The target is the hydrogenase maturation protease from Ignicoccus.

Target sequence: MRRALVLGLGNRNLGDDAVGSCLAEALAARAPEGVEVKDGDDMGLGLLGFLEGYDLVIFVDASPDVEDVEAFLIEAEKAELEEAREMVQDSHKAGPVALAVLAKKSGLFQGKAYFVAFKPESLCFMCKPSEASLERALKAAELVNKLLQKEGFPQFDLEGLRLDLIRTCEKSSVEASWAV

Starting binder sequence: REDSDEYSREERGFLMEVLERLGDNLERRPPEDEEEIEEILEIFAILFEDHPDLKEYVREILEKFKERRRRKR

In silico complex, binder last:
């Protein structure tokens, strides 16, 4: 049976950079058969192991380089390898392109990889994600479904996703119980 | 994702496993992709800036691979 992974990325402490991570959390309860969802947070290069064993991986992450929401196929050809090297040299961080290229070239992953990128509005420390970013995340979920369908996988039911997304993106870390 | 020491230790262990697989795969690959292999290893070296043992291991693989390229000229 073919397996797909939807991998949401982001830093829960940096405003709109949290949105890929909290979108993944909202989608996880809705995962159709053959599709798994993981919240990759900001683990970076440690995520290479998550890709092993899947035929399709769809990364969802914030990117300042897109105008709104866009989906890209990552081919892991010479051009993508050069792009990955340049981005890593500039940022010292492995984003979706570098992760996919490194996983493919290391033999960990032989399937298709897509990057669904959405533009952040604000990266304010300890701020909640902006309303604009939440709207873009909903559009990103629609693109994820189009890619799943294109590749022959079942789609998520997106009914009510907006409310679930608001909840996961605004979720408190811990609430103390002091009732005795 | 709660304990930073456990998280860092797990990441380190996994990354060492990835590098071991990469080293094994590179020894078995045809030589026509030697420049690609060097680029992959350079990417890992940059990403391992804060992990001196992983960075050193990548540089050891790179050195062995550059030596192989010299002997083929």
């Amino acid at each position: 049976m073919r397996r797909a992974l939807v991998l949401g990325l982001g830093n829960r402490n940096l405003g709109d950079d949290a949105v890929g991570s909290c979108l993944a959390e909202a989608l996880a309860a809705r995962a159709p058969e053959g599709v798994e969802v993981k919240d990759g947070d900001d683990m970076g290069l440690g995520l290479l192991g998550f890709l092993e064993g899947y035929d399709l991986v769809i990364f969802v992450d914030a990117s300042p380089d897109v105008e709104d929401v866009e989906a890209f196929l990552i081919e892991a050809e010479k051009a993508e390898l050069e792009e990955a090297r340049e981005m890593v040299q500039d940022s010292h961080k492995a984003g979706p392109v570098a992760l996919a290229v490194l996983a493919k070239k290391s033999g960990l992953f032989q399937g298709k990889a897509y990057f669904v990128a959405f533009k952040p509005e604000s990266l304010c420390f300890m701020c909640k994600p902006s309303e604009a970013s939440l709207e873009r995340a909903l559009k990103a979920a629609e693109l994820v479904n189009k890619l799943l369908q294109k590749e022959g996988f079942p789609q998520f039911d997106l009914e009510g996703l907006r409310l679930d997304l608001i909840r996961t993106c605004e979720k408190s870390s811990v609430e103390a119980s002091w009732a005795v | 994702r709660e304990d930073s020491d456990e998280y860092s230790r797990e990441e380190r262990g996994f990354l060492m496993e990835v590098l071991e697989r990469l080293g094994d795969n590179l020894e078995r690959r045809p030589p026509e992709d030697e420049e690609e292999i060097e680029e992959i290893l350079e990417i890992f070296a940059i990403l391992f800036e804060d992990h001196p043992d992983l960075k050193e291991y990548v540089r050891e693989i790179l050195e062995k691979f550059k030596e192989r390229r010299r002997r083929k000229r």

Every structure and effect on binding described here is a computed prediction, and none was measured.

## Position 39

The first variant changed the binder's E to R at position 39, in helix 2. The glutamate had formed a salt bridge with target R85 and touched L81, close to the like-charged E82. This variant was predicted to underperform the incumbent, the best design so far. It could not be placed reliably, perhaps because a long, positive side chain suited the neighbourhood of R85 poorly.

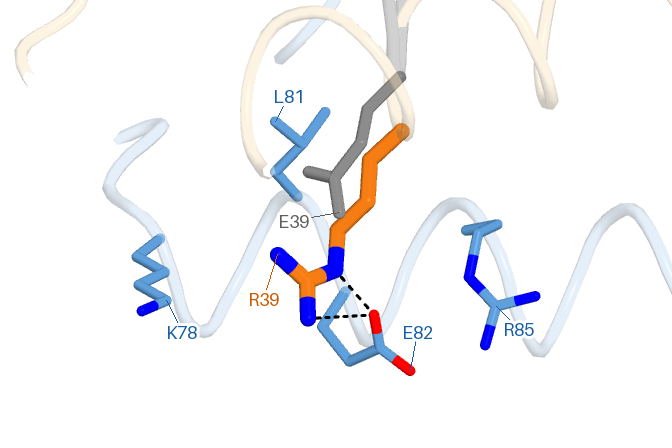
E to R at position 39 near target L81, E82 and R85, with the old side chain gray, the new one orange and target residues blue. Throughout, dashed lines are the polar contacts of just the one model drawn; only those that persist from model to model count as bonds in the text.

## Position 47

The change was L to I at position 47, where the helix 2 leucine nestled among target L45, V88, K93 and A94. Predicted affinity fell, and the binding mode became uncertain. Isoleucine is equally hydrophobic but branches nearer the backbone, so shape probably mattered here.

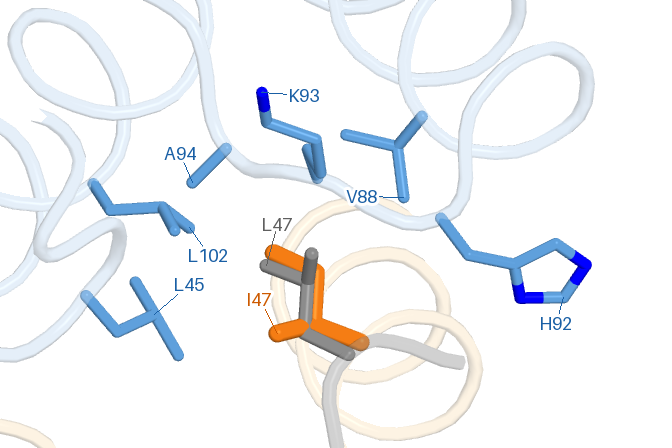
L to I at position 47, with target L45, V88, K93 and A94.

## Positions 7, 21, 22 and 40

This variant combined Y to Q at position 7, R to H at 21, L to R at 22 and I to L at 40. Y7 had no steady target contact, R21 paired with target E52 and touched L108, L22 met S106, and I40 met L81 and K105. Together, the changes appeared to disfavor binding strongly. No dependable complex emerged. Losing the E52 salt bridge may have contributed, but no change was isolated.

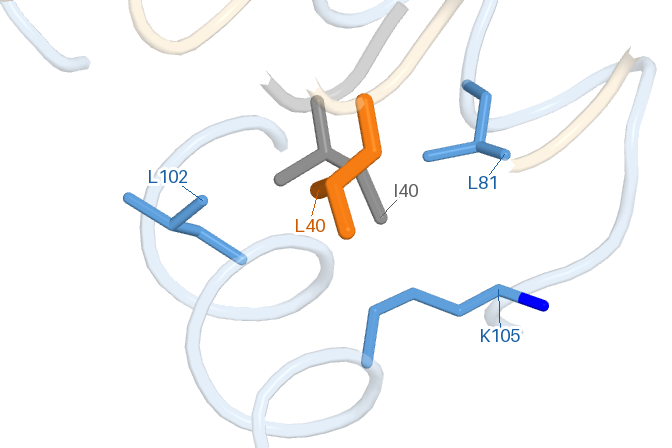
I to L at position 40, with target L81, L102 and K105.

## Positions 14, 15, 46 and 47

The changes were F to L at position 14, L to Y at 15, I to N at 46 and L to F at 47. F14 had covered target G46, L48 and G49, L15 touched L45, I46 met V88 and Q89, and L47 lay between L45 and V88. The variant was expected to bind less well than the incumbent. Its placement was unresolved, possibly because so much hydrophobic packing was altered at once.

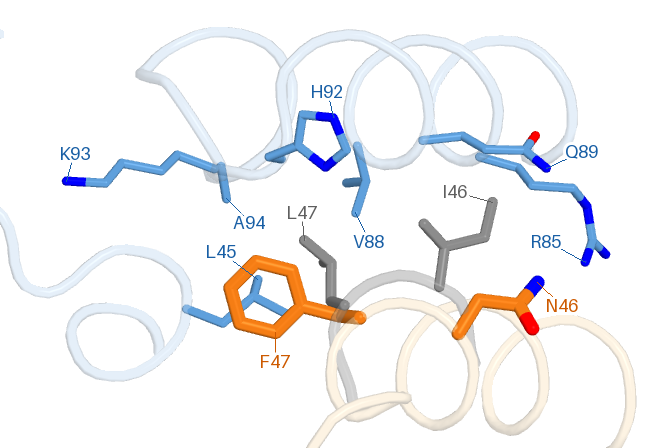
L to F at position 47 and I to N at 46, with target L45, V88 and Q89.

## Position 22

The change was L to V at position 22, in helix 1, where leucine rested against target S106. Predicted affinity improved greatly, and this variant became the incumbent. Valine reached both S106 and L108. Binder N25 gained a hydrogen bond to the target's G107 backbone and D33 a salt bridge with K78, although a few packing contacts lapsed elsewhere. The shorter side chain may have let helix 1 settle against this loop.

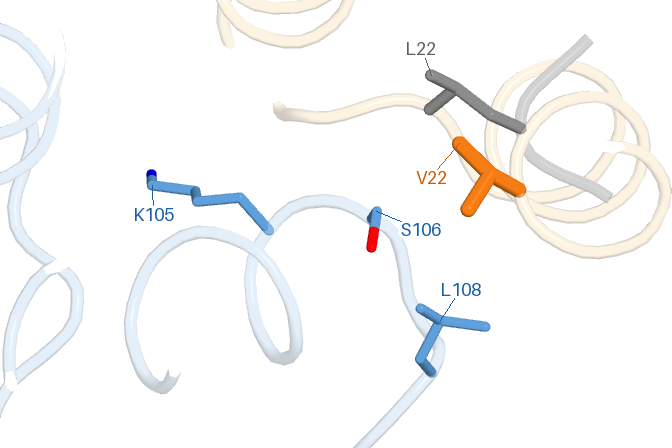
L to V at position 22, with target K105, S106 and L108.

## Position 43

This variant changed I to T at position 43, which sat against target R85, V88 and L102. Taken on its own, the change appeared to disfavor binding strongly. No reliable arrangement was found. Smaller and polar, threonine probably filled this largely hydrophobic patch poorly.

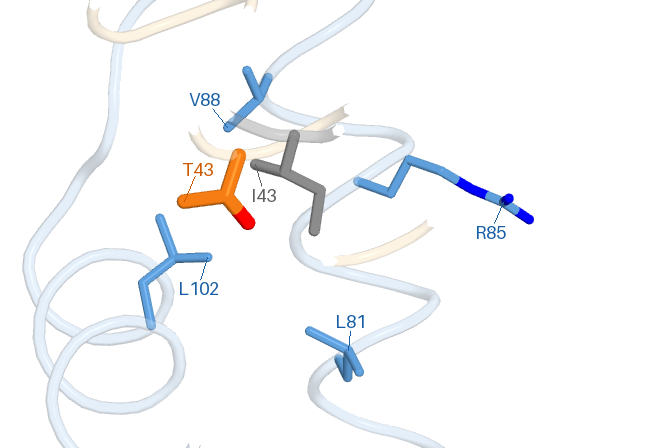
I to T at position 43, laid onto the earlier design's pose, with target R85, V88 and L102.

## Position 15

The change was L to M at position 15, a helix 1 contact with target L45. The variant roughly matched the incumbent in predicted binding and was not kept. Methionine only grazed L45 and G46, suggesting that tight packing here was dispensable.

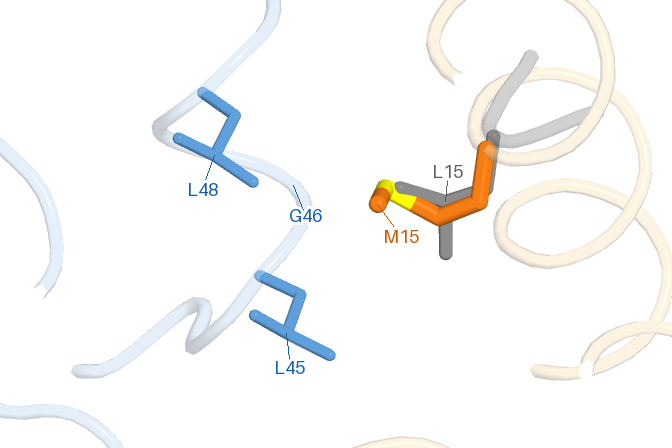
L to M at position 15, with target L45, G46 and L48.

## Positions 15, 29, 36 and 39

This variant combined L to R at position 15, R to S at 29, E to Q at 36 and E to K at 39. L15 had touched target L45, while R29 had no steady partner. E36 and E39 both met L81 and formed salt bridges with K105 and R85, respectively. Predicted affinity dropped sharply. Both bridges disappeared, as did binder D33's with K78, and R15 lay against G46. Removing acids opposite a basic surface was a plausible cause, though the changes were not separated.

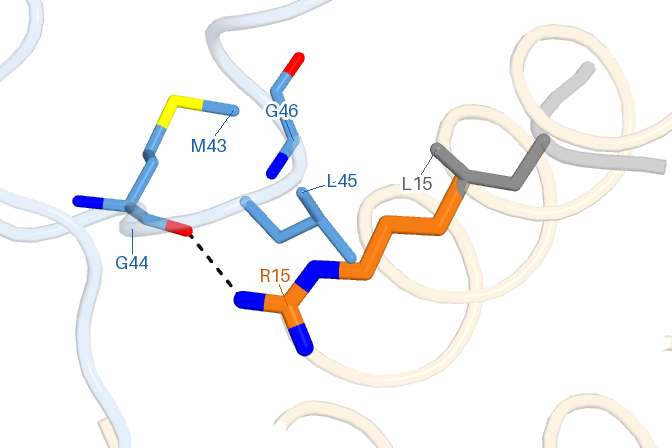
L to R at position 15, with target G44, L45 and G46.

## Position 26

The change was L to F at position 26, where the helix 1 leucine only brushed target K105 and S106. By itself, it appeared to favor binding, and it was carried forward. The ring rested on S106, binder R29 gained a hydrogen bond to the K105 backbone, and E36 packed against K105. The D33 bridge and E39's packing against L81 were lost. The larger side chain probably filled spare room.

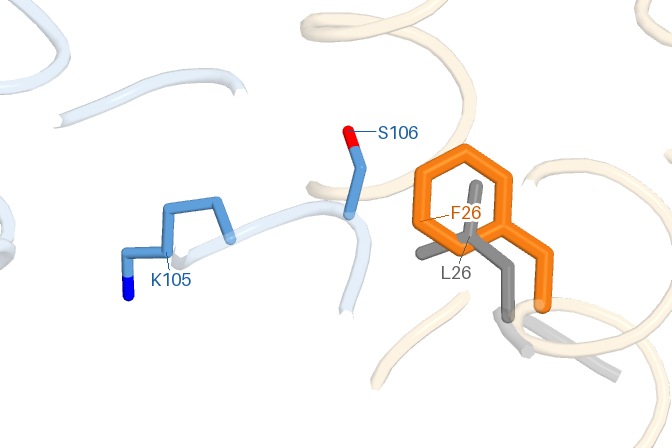
L to F at position 26, with target K105 and S106.

## Position 18

This variant changed V to A at position 18, which contacted target G49 and L108. It was predicted to underperform the incumbent. Alanine kept L108 but lost G49, and binder F14 lost G46, suggesting that helix 1 needed valine's bulk here.

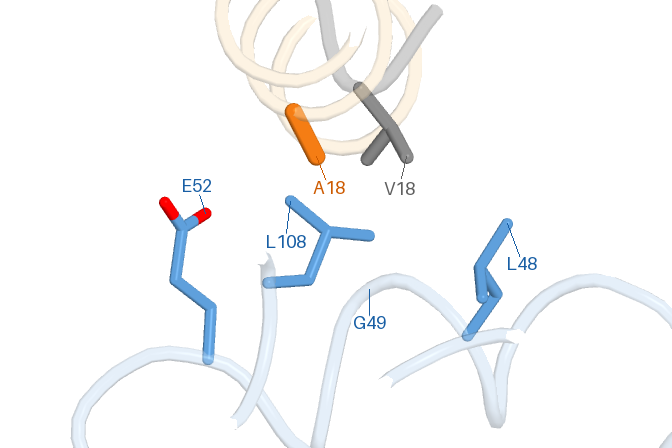
V to A at position 18, with target G49 and L108.

## Position 39 again

The change was E to F at position 39, where glutamate now made only slight contact with target L81 and R85. Computed affinity fell steeply, and the complex was poorly defined. A bulky ring may have crowded this charged edge.

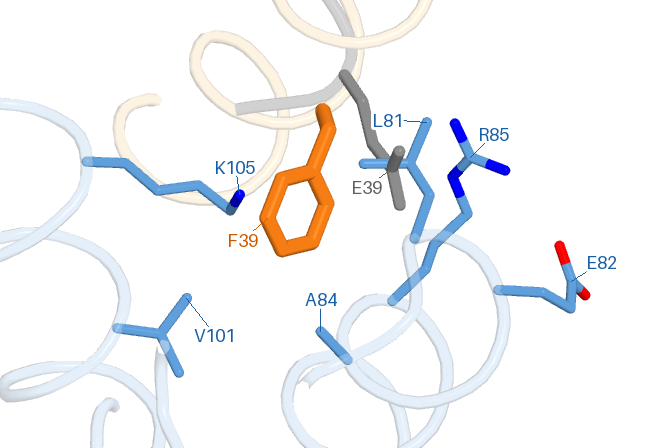
E to F at position 39, with target L81, E82 and R85.

## Another residue at position 39

This variant changed E to N at position 39, the same light contact with target L81 and R85. The change appeared to be binding-neutral and was not kept. Asparagine lay against R85 and hydrogen-bonded to it, so a modest polar group apparently sufficed without negative charge.

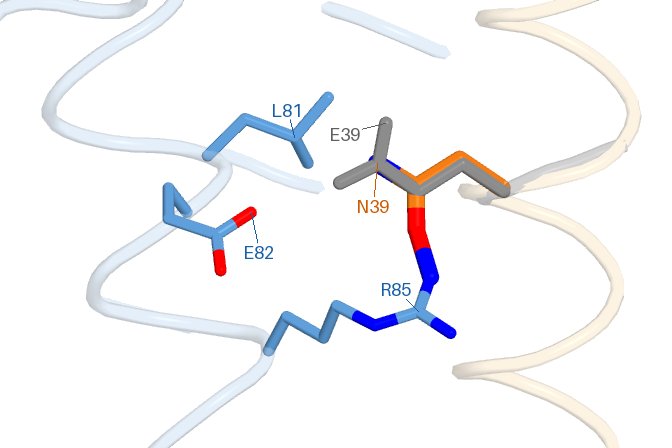
E to N at position 39, with target L81, E82 and R85.

## Position 44

The change was F to H at position 44, in helix 2, whose ring met target L48, L102 and S106. The variant was predicted to bind far less well than the incumbent. Histidine retained only L102, and binder R29 lost its hydrogen bond to K105. A polar ring was probably ill suited to lying between the leucines.

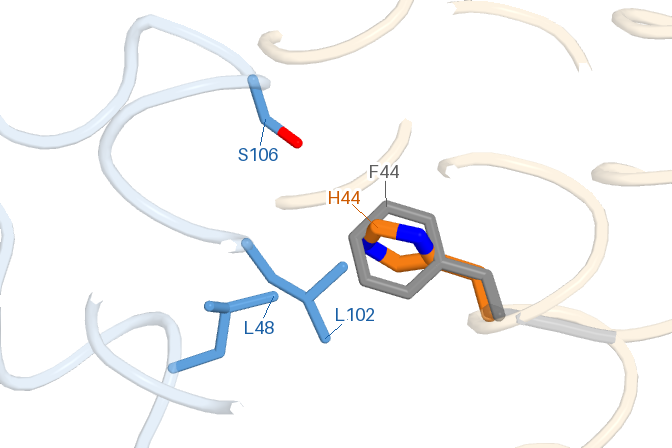
F to H at position 44, with target L48, L102 and S106.

## Position 49

This variant changed E to K at position 49, a binder loop residue that skimmed target H92. Predicted affinity diminished sharply. Lysine actually made fuller contact with H92, so the contacts did not explain the loss.

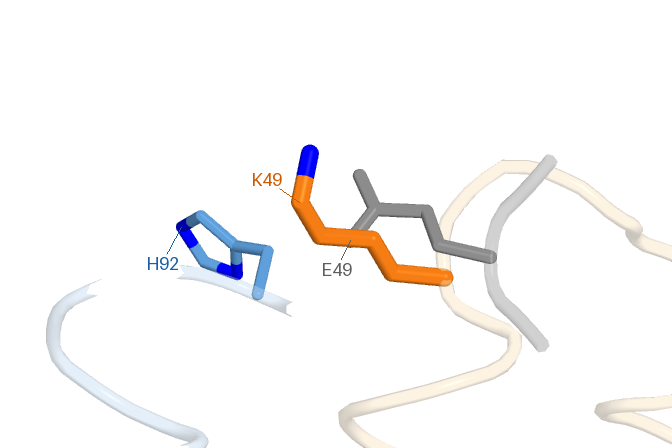
E to K at position 49, with target H92.

## Positions 14, 40, 44 and 51

The changes were F to Y at position 14, I to T at 40, F to L at 44 and H to I at 51. F14 had covered target G46 and G49, I40 met L81 and K105, F44 met L48, L102 and S106, and H51 grazed L45. Together they appeared to favor binding, and all joined the incumbent.

Y14 lay over target G49 and F50, T40 kept K105, and L44 and I51 made only light contacts. Binder Y7 gained a hydrogen bond to the L45 backbone, while E39 and I43 reached L81. Smaller residues may have let helix 2 reseat, but no single change could be credited.

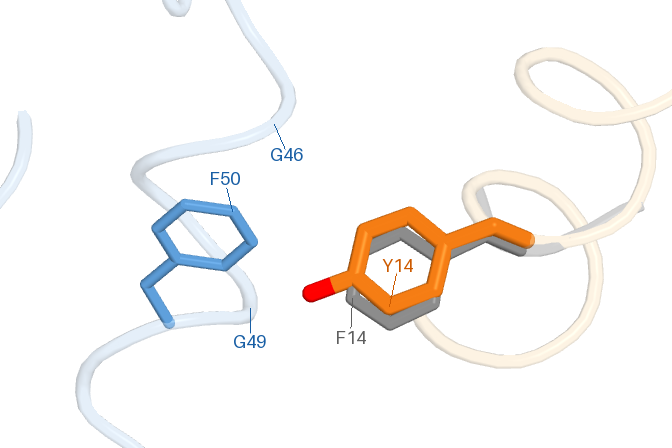
F to Y at position 14, with target G46, G49 and F50.

## Positions 25, 39, 40 and 51

This variant combined N to V at position 25, E to D at 39, T to D at 40 and I to W at 51. N25 had hydrogen-bonded to the backbone of target S106 and G107, E39 paired with R85 and touched L81, T40 met K105, and I51 grazed L45. The variant fell far below the incumbent in predicted binding and could not be docked with confidence. Valine's side chain cannot make asparagine's hydrogen bonds, one possible cause among several.

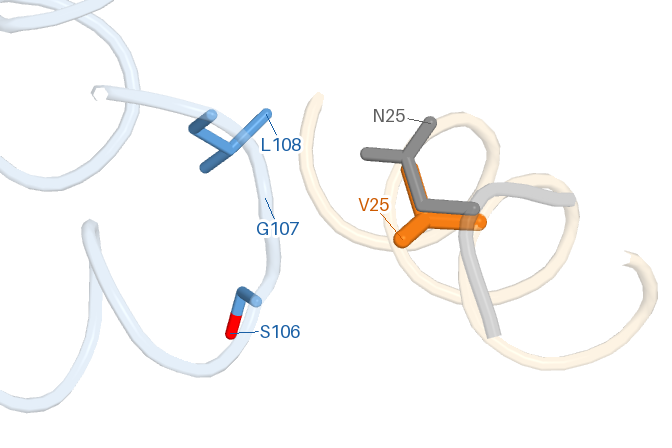
N to V at position 25, with target S106, G107 and L108.

## Position 57

The change was Y to F at position 57, in helix 3, without a steady target contact. Predicted affinity was essentially retained, and the incumbent stayed. Phenylalanine was likewise out of contact, which probably explained the indifference.

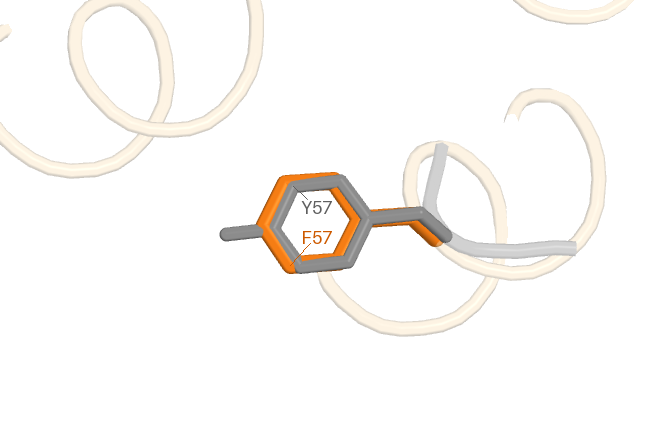
Y to F at position 57, with no target residue close enough to be drawn.

## What the predictions favored

The best design carried Y14, V22, F26, T40, L44 and I51. It had a confidently modelled interface and was predicted to bind far better than the start.

Final binder sequence: REDSDEYSREERGYLMEVLERVGDNFERRPPEDEEEIEETLEILAILFEDIPDLKEYVREILEKFKERRRRKR

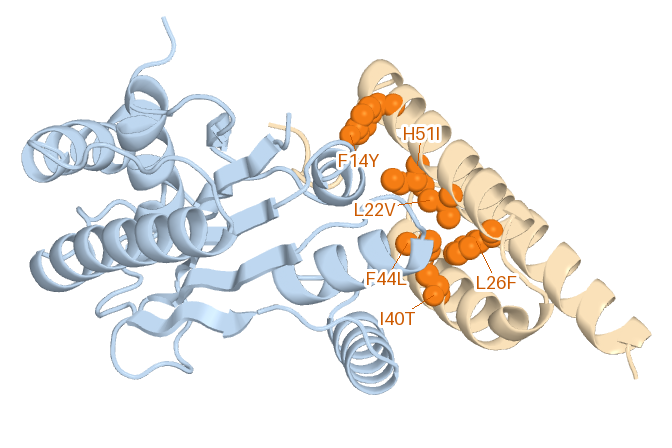
The final complex, with the target pale blue, the binder pale orange and side chains differing from the start as orange spheres.

The predictions favored closely fitted hydrophobic residues on both contacting helices. On helix 1, these were valine at 18 and 22 against target L108, and phenylalanine at 26 against K105 and S106. On helix 2, they were isoleucine at 43 against V88 and L102, and leucine at 47 between L45 and V88. Position 44 seemed to need a nonpolar residue, though not necessarily a ring. Tyrosine at 14 was supported only in combination.

Around this core, binder Y7, N25 and R29 hydrogen-bonded to the target backbone. Salt bridges joined binder R21 to target E52, E36 to K105, and E39 and E42 to R85. Position 39 also accepted asparagine, and positions 15 and 57 tolerated conservative changes.

The predictions argued against alanine at 18, polar residues at 43 or 44, isoleucine at 47, arginine or phenylalanine at 39, and lysine at 49.